Engineer: The target is an XRE-family helix-turn-helix domain from a Halobacteroidaceae DNA-binding transcriptional regulator.

Target sequence: MLLKHRLKQLRTEKKLTQKELGDHLELTPATISFYEIGRRTPDYETLINISNYFDVSLDYLLGKTHIRNSQTAKYLKDLPSKIVNELSSEPENLNKLMQTIYVAKKNNIQIKGLVKVIESVINAIP

Starting binder: MPFDGYTEEEIEEYYELLQEYFDELLEEAKEYEPGISEAREDELMEAAEELAAEENRRRIRRRRGQ

Folding the sequences together gives this model.
Amino acid sequence: MLLKHRLKQLRTEKKLTQKELGDHLELTPATISFYEIGRRTPDYETLINISNYFDVSLDYLLGKTHIRNSQTAKYLKDLPSKIVNELSSEPENLNKLMQTIYVAKKNNIQIKGLVKVIESVINAIP
Amino acid sequence: MPFDGYTEEEIEEYYELLQEYFDELLEEAKEYEPGISEAREDELMEAAEELAAEENRRRIRRRRGQ
């Protein structure tokens, strides 16, 4: 997956205009548009700024992984393999699940109960 | 473009239009201008953005019966 597709997806998810994103990253709207159609490539410092703004890894931005954030990827071992296998066909669902578990652990919510509920939903899918 | 209320197909159509308009403006500019600066490319992209947004909205209105 190319940088242009991931940048477009991330901006659209936050419902930002190119101008609004550019204001956060100190870039013009035209520069954002060039990145999103693949006619320009951000330099290394700009890539780091993008990764920090969206809280995603450089590896994700550059298409080397489907996992958005390596800090949350470590929770894959806390998930039942059946859930991981079912969600792996759509990596964004897996990313959402890992982020949800991260937030729950950060707020001292017992994950075992949440995993059981999720497992029940997955097992009900044909 | 914030794309609020747009379908995935409508968003993709915007980017197709943007790329087409930018290509057309760039090709025309190259016929009359030796060497296109980065600042000039930015101007062409800004124009393409306006054209693509206008055409995208027009097509959406027509499909939705407005």
């Amino acid at each position: 997956m190319l940088l242009k597709h991931r940048l477009k997806q991330l901006r659209t998810e936050k419902k930002l205009t190119q101008k609004e994103l550019g204001d956060h990253l100190e870039l013009t709207p035209a520069t954002i548009s060039f990145y999103e159609i693949g006619r320009r490539t951000p330099d290394y410092e700009t890539l780091i700024n993008i990764s920090n703004y969206f809280d995603v890894s450089l590896d994700y931005l550059l298409g080397k992984t489907h996992i958005r954030n390596s800090q949350t990827a470590k929770y894959l071992k806390d998930l039942p393999s059946k859930i991981v296998n079912e969600l792996s066909s759509e990596p964004e669902n897996l990313n959402k699940l890992m982020q949800t578990i991260y937030v729950a652990k950060k707020n001292n919510i017992q994950i075992k109960g949440l995993v059981k509920v999720i497992e029940s939903v997955i097992n009900a899918i044909p | 473009m914030p794309f609020d209320g747009y379908t995935e197909e409508e968003i993709e159509e915007y980017y197709e239009l943007l790329q087409e308009y930018f290509d057309e403006l760039l090709e025309e500019a190259k016929e009359y201008e030796p060497g296109i600066s980065e600042a000039r490319e930015d101007e062409l992209m800004e124009a393409a953005e306006e054209l693509a947004a206008e055409e995208n909205r027009r097509r959406i209105r027509r499909r939705r019966g407005q």

Analyst: Every structure and outcome here is a computed prediction, not a laboratory measurement.

Engineer: What happens with Glu12 to Lys and Leu26 to Met, both in the binder's first helix?

Analyst: Glu12 grazes target Lys8, while Leu26 has no lasting target contact. Predicted affinity decreases sharply, and the binder has no reliable placement. Repulsion between the lysines could contribute, but neither mutation is isolated.

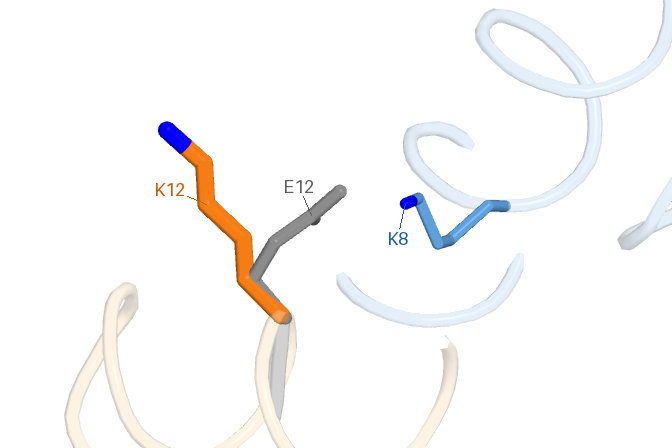
Glu12 to Lys near target Lys8, with the old side chain gray, the new one orange and target residues blue. Dashes in these pictures mark polar contacts in a single prediction; the text follows the consensus of the predictions, so the two can differ.

Engineer: And Glu12 to Lys with Asp4 to Glu, in the binder's opening loop?

Analyst: Asp4 brushes target Lys15, as Glu12 does Lys8. This pair is predicted to weaken binding greatly, leaving the pose uncertain. Both mutants share Lys12, which suggests that positive charge suits this spot poorly.

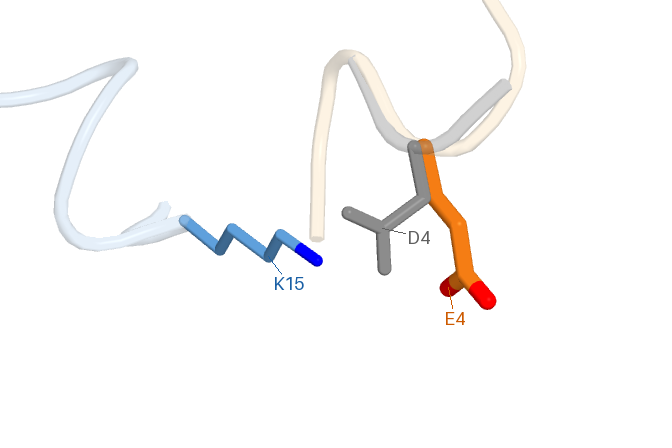
Asp4 to Glu beside target Lys15.

Engineer: What about Met45 to Glu, in the second helix?

Analyst: Met45 rests against target Ala30, Ser33 and Phe34. Predicted affinity falls steeply, and no dependable complex emerges. Burying a carboxylate against this largely nonpolar patch is probably costly.

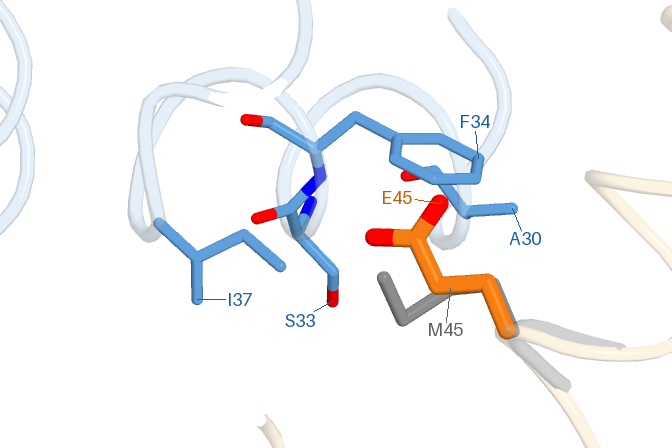
Met45 to Glu with target Ala30, Ser33, Phe34 and Ile37.

Engineer: How does Gln19 to Glu fare, in the first helix?

Analyst: Gln19 only skims target Ile37 and Arg39. The mutation is predicted to strengthen binding, giving the best design so far. Glu19 settles against Ile37, and its negative charge plausibly complements Arg39.

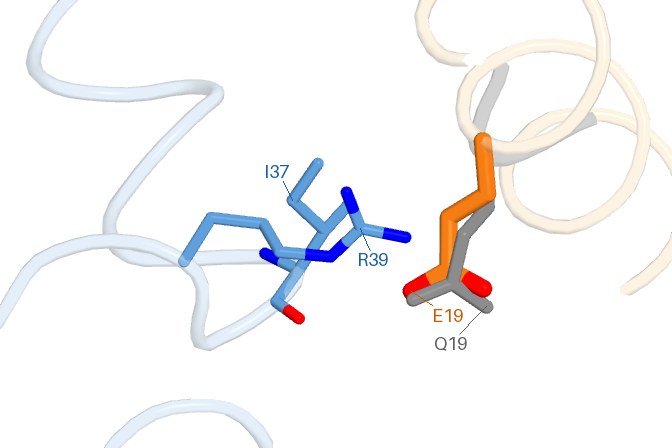
Gln19 to Glu near target Ile37 and Arg39.

Engineer: What about Pro2 to Leu in the opening loop, with Glu19 to Gln?

Analyst: Pro2 lies against target Thr17, and Glu19 against Ile37. Predicted affinity decreases greatly, with no trustworthy pose. Undoing the previous gain probably contributes, but the starting design has a pose with Gln19, so that explanation is incomplete.

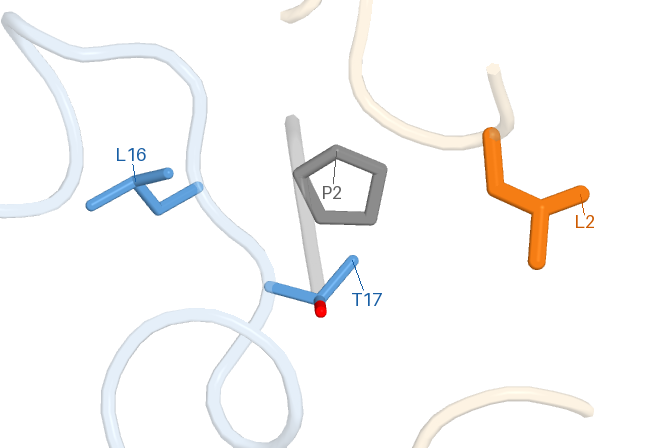
Pro2 to Leu beside target Leu16 and Thr17.

Engineer: And Tyr15 to Asp with Asp23 to Glu, both in the first helix?

Analyst: Tyr15 leans on target Lys8 and Glu36 and hydrogen-bonds to Arg11 and Glu36. Asp23 forms a salt bridge with target Arg39. A large decrease in affinity is predicted, and the placement is unresolved. Aspartate lacks tyrosine's ring and reach and may repel Glu36, though lengthening residue 23 could also matter.

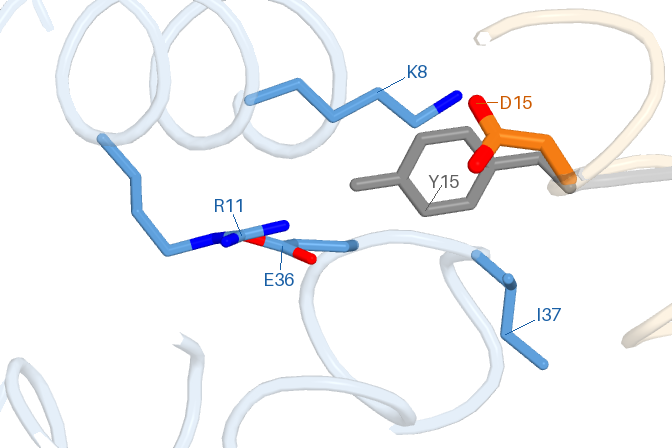
Tyr15 to Asp among target Lys8, Arg11, Glu36 and Ile37.

Engineer: What does Asp42 to Leu do in the second helix?

Analyst: Asp42 touches target Ala30 and makes a salt bridge with Arg40. Leucine is predicted to weaken binding severely, without a credible pose. It cannot pair with arginine, which likely explains the loss.

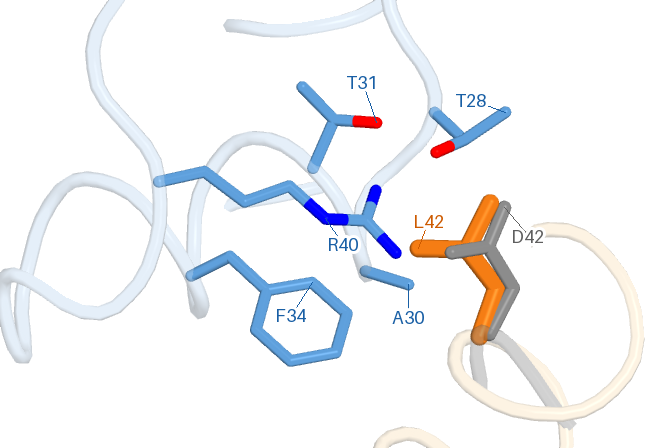
Asp42 to Leu with target Thr28, Ala30, Thr31, Phe34 and Arg40.

Engineer: How about Glu41 to Asp and Glu46 to Ser, in the same helix?

Analyst: Glu41 also pairs with target Arg40, while Glu46 brushes Ala30. Predicted affinity drops a long way, and the docking is uncertain. The shorter acid may struggle to reach Arg40, but the serine's effect cannot be separated.

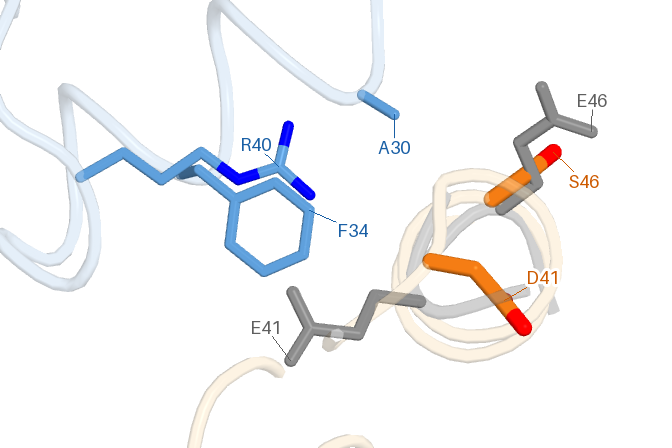
Glu41 to Asp and Glu46 to Ser near target Ala30, Phe34 and Arg40.

Engineer: And Met1 to Ser at the binder's tip, with Tyr14 to Leu in the first helix?

Analyst: Met1 hydrogen-bonds through its backbone to target Arg11 and Gln18, and Tyr14 grazes Gln18. Binding is predicted to weaken greatly, with no settled pose. Serine keeps the backbone groups, so these contacts don't readily explain the loss.

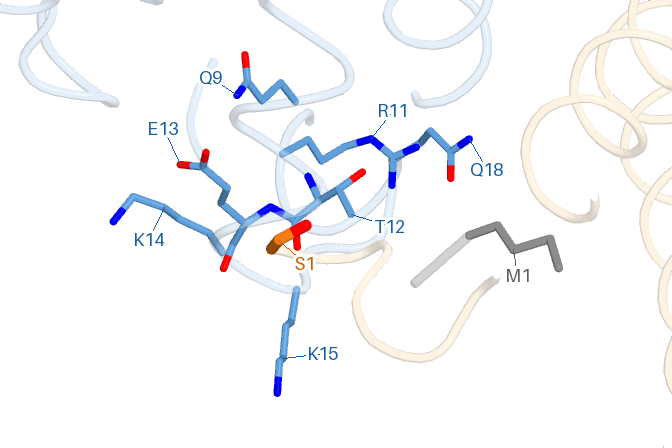
Met1 to Ser near target residues including Arg11, Lys15 and Gln18.

Engineer: What about Glu31 to Ala in the first helix and Glu49 to Met in the second?

Analyst: Glu31 makes no persistent target contact, and Glu49 hydrogen-bonds to target Ser33. Predicted affinity increases greatly, making this the best design so far. Ala31 stays clear of the target, while Met49 nestles against Gln18, Pro29 and Ser33. An uncharged side chain may suit that patch better, although neither mutation is isolated.

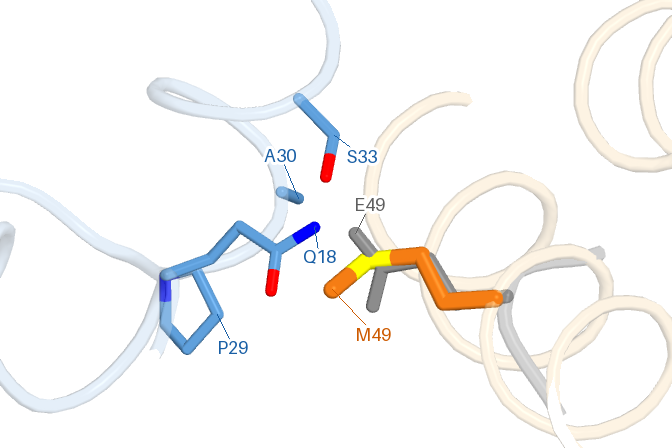
Glu49 to Met with target Gln18, Pro29, Ala30 and Ser33.

Engineer: How do Tyr14 to Phe and Met45 to Asn fare together?

Analyst: Tyr14 lightly contacts target Gln18, and Met45 covers Ala30, Ser33 and Phe34. They are predicted to weaken binding substantially, and the placement becomes unreliable. Like the earlier glutamate, asparagine puts a polar group where methionine packed, a likely cost. Losing the tyrosine hydroxyl may add to it.

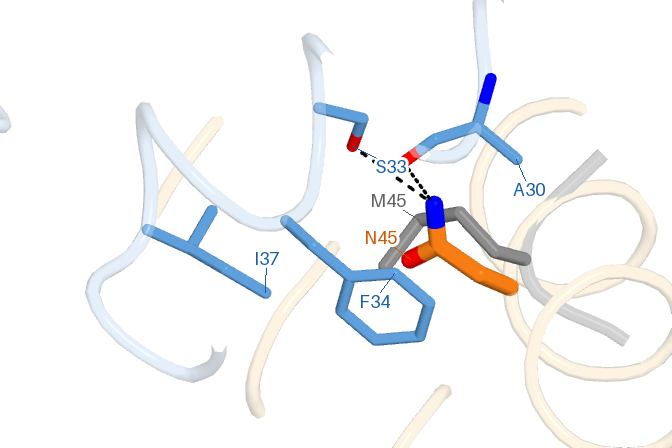
Met45 to Asn with target Ala30, Ser33, Phe34 and Ile37.

Engineer: And Met49 to Asn with Ile60 to Val, both in the second helix?

Analyst: Met49 sits against target Gln18, Pro29 and Ser33, while Ile60 has no regular target partner. Predicted affinity is essentially unchanged, so neither mutation is kept. Asn49 hydrogen-bonds to Ser33, and Val60 remains off the interface. The earlier gain may therefore owe more to removing a charge than to methionine's packing.

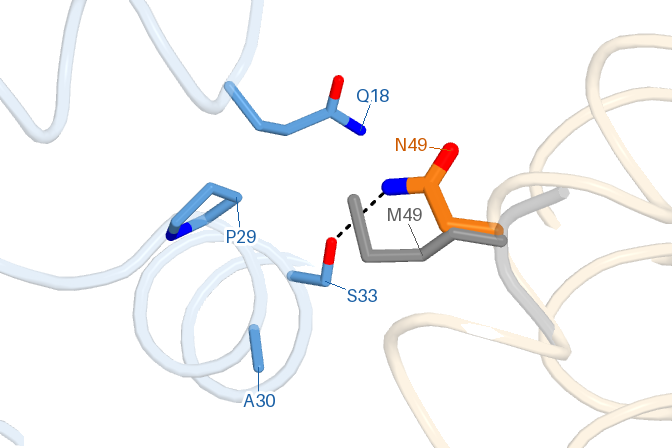
Met49 to Asn with target Gln18, Pro29, Ala30 and Ser33.

Engineer: What about Pro2 to Leu alone?

Analyst: Pro2 rests on target Thr17. Predicted affinity holds about level, and the mutation is not retained. Leu2 spreads across target Lys15, Leu16 and Thr17 without evident benefit. Leucine is apparently tolerated here, so its earlier loss may have depended on Gln19 or other differences in that design.

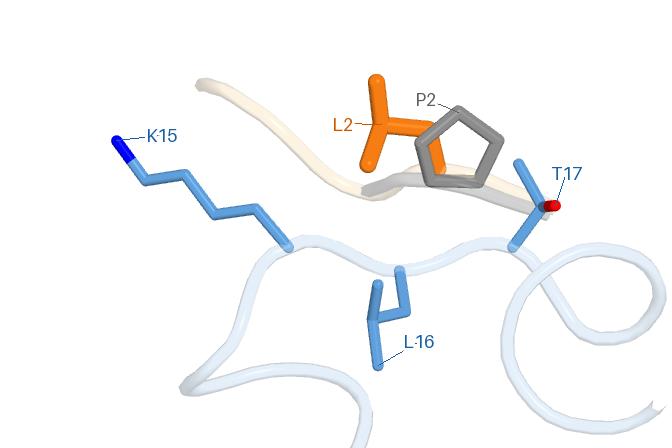
Pro2 to Leu beside target Lys15, Leu16 and Thr17.

Engineer: And Pro2 to Ser with Glu46 to Leu?

Analyst: Pro2 contacts target Thr17, and Glu46 now lies against Ala30. The pair is predicted to strengthen binding and becomes the best design so far. Ser2 meets target Lys15, while Leu46 covers Pro29 and Ala30. Leucine plausibly matches those nonpolar residues better than an acid, but either mutation could supply the gain.

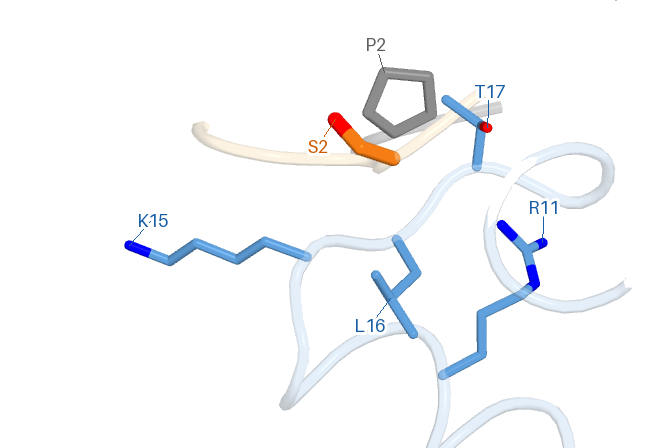
Pro2 to Ser near target Arg11, Lys15, Leu16 and Thr17.

Engineer: What happens with Met1 to Tyr, plus Phe22 to Lys in the first helix?

Analyst: Met1's backbone bonds to target Arg11 and Gln18, and Phe22 presses against Phe34 and Arg39. Predicted affinity decreases steeply, leaving no convincing pose. Lysine removes an aromatic surface and brings positive charge near Arg39, a plausible penalty, though Tyr1 may contribute.

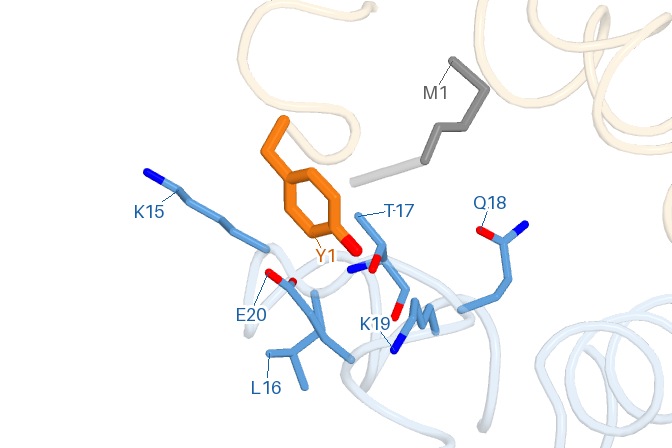
Met1 to Tyr alongside target Lys15 through Glu20.

Engineer: How about Leu18 to Thr in the first helix, with Met49 to Tyr?

Analyst: Binder Leu18 skims target Ser33 and Ile37, while Met49 meets target Gln18, Pro29 and Ser33. Much weaker binding is predicted, with the pose in doubt. Tyrosine may be too bulky where methionine and asparagine fit, or threonine may unsettle the helix.

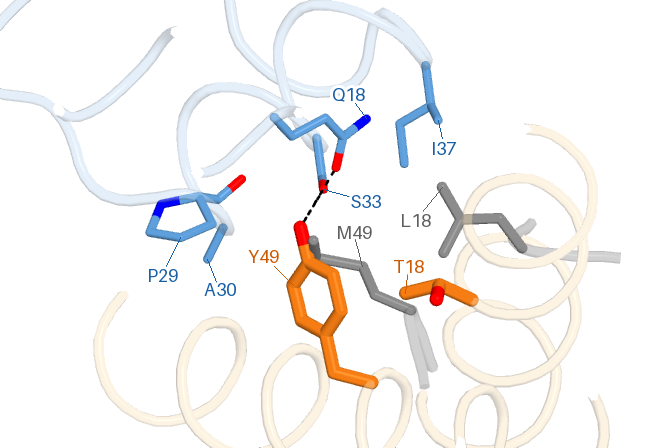
Met49 to Tyr and Leu18 to Thr with target Gln18, Pro29, Ala30, Ser33 and Ile37.

Engineer: And Asp42 to Gln?

Analyst: Asp42 has its salt bridge to target Arg40 and its contact with Ala30. Predicted affinity decreases. Gln42 keeps Ala30 and hydrogen-bonds to target Thr28 and Thr31, but the salt bridge disappears. Binder Tyr15 also loses its packing against target Ile37, as does binder Glu38 against Arg40. Together with the leucine mutant, this suggests that the negative charge matters.

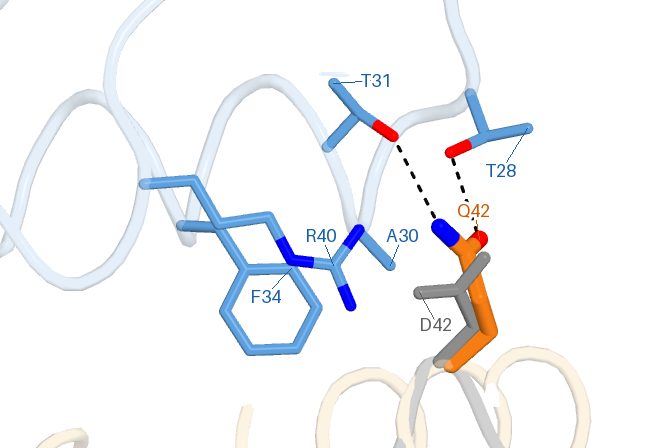
Asp42 to Gln with target Thr28, Ala30, Thr31, Phe34 and Arg40.

Engineer: What about Glu19 to Ala with Phe22 to Ala?

Analyst: Glu19 lies on target Ile37 and now forms a salt bridge with Arg39, while Phe22 contacts Phe34 and Arg39. The mutations are predicted to weaken binding. Both alanines only graze Ile37, and Ala19 also brushes Arg39. Binder Leu18 gains contact with target Ile37, and binder Leu26 and Glu41 with Phe34, while binder Ser2 and Tyr15 slip off target Lys15 and Ile37, respectively. This rearrangement apparently cannot replace the lost ring and charge.

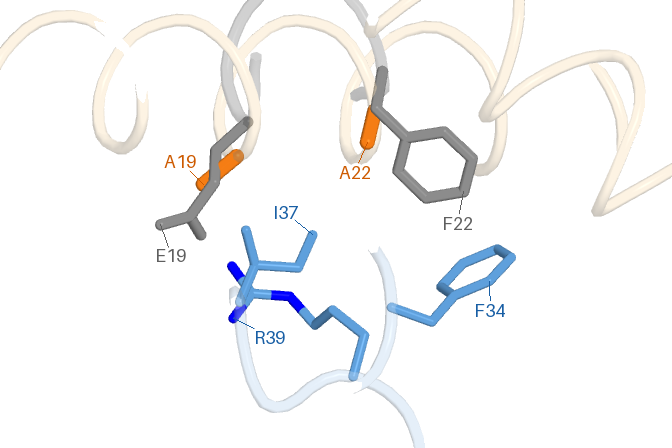
Glu19 to Ala and Phe22 to Ala near target Phe34, Ile37 and Arg39.

Engineer: Which design is best overall?

Analyst: The one carrying Pro2 to Ser, Gln19 to Glu, Glu31 to Ala, Glu46 to Leu and Glu49 to Met. Its predicted affinity is far above the starting design's, and its interface is modelled with confidence.

Final binder: MSFDGYTEEEIEEYYELLEEYFDELLEEAKAYEPGISEAREDELMLAAMELAAEENRRRIRRRRGQ

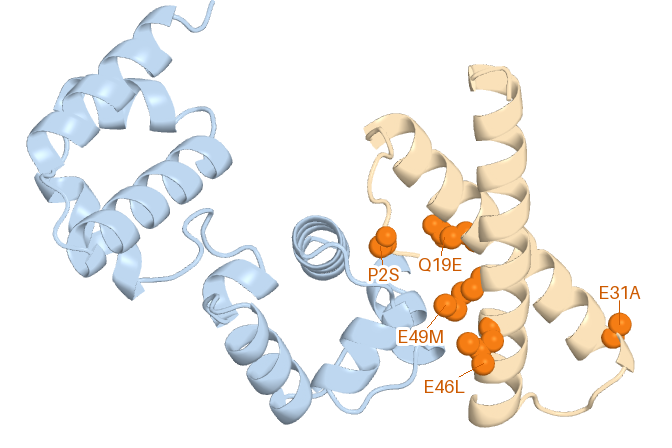
The whole final complex, with the target pale blue, the binder pale orange and side chains that differ from the start as orange spheres.

Engineer: What does this target want from a binder?

Analyst: The predictions favor acids around nonpolar packing. Binder Glu19 and Asp23 pair with target Arg39, binder Glu38, Glu41 and Asp42 with Arg40, and binder Asp4 with Lys15. Binder Phe22, Met45 and Leu46 cover the target patch of Pro29, Ala30, Ser33 and Phe34, while position 49 accepts an uncharged methionine or asparagine. Binder Tyr15 supplies a ring and hydrogen bonds around target Arg11 and Glu36. Binder Tyr14 and Met1's backbone bond to target Gln18.

Single mutations argue against an acid at binder position 45 or losing the charge at 42. Paired mutations caution, less firmly, against lysine at 12 or 22, shortening 15 or 41, a bulky ring at 49, and replacing Met1 or Tyr14.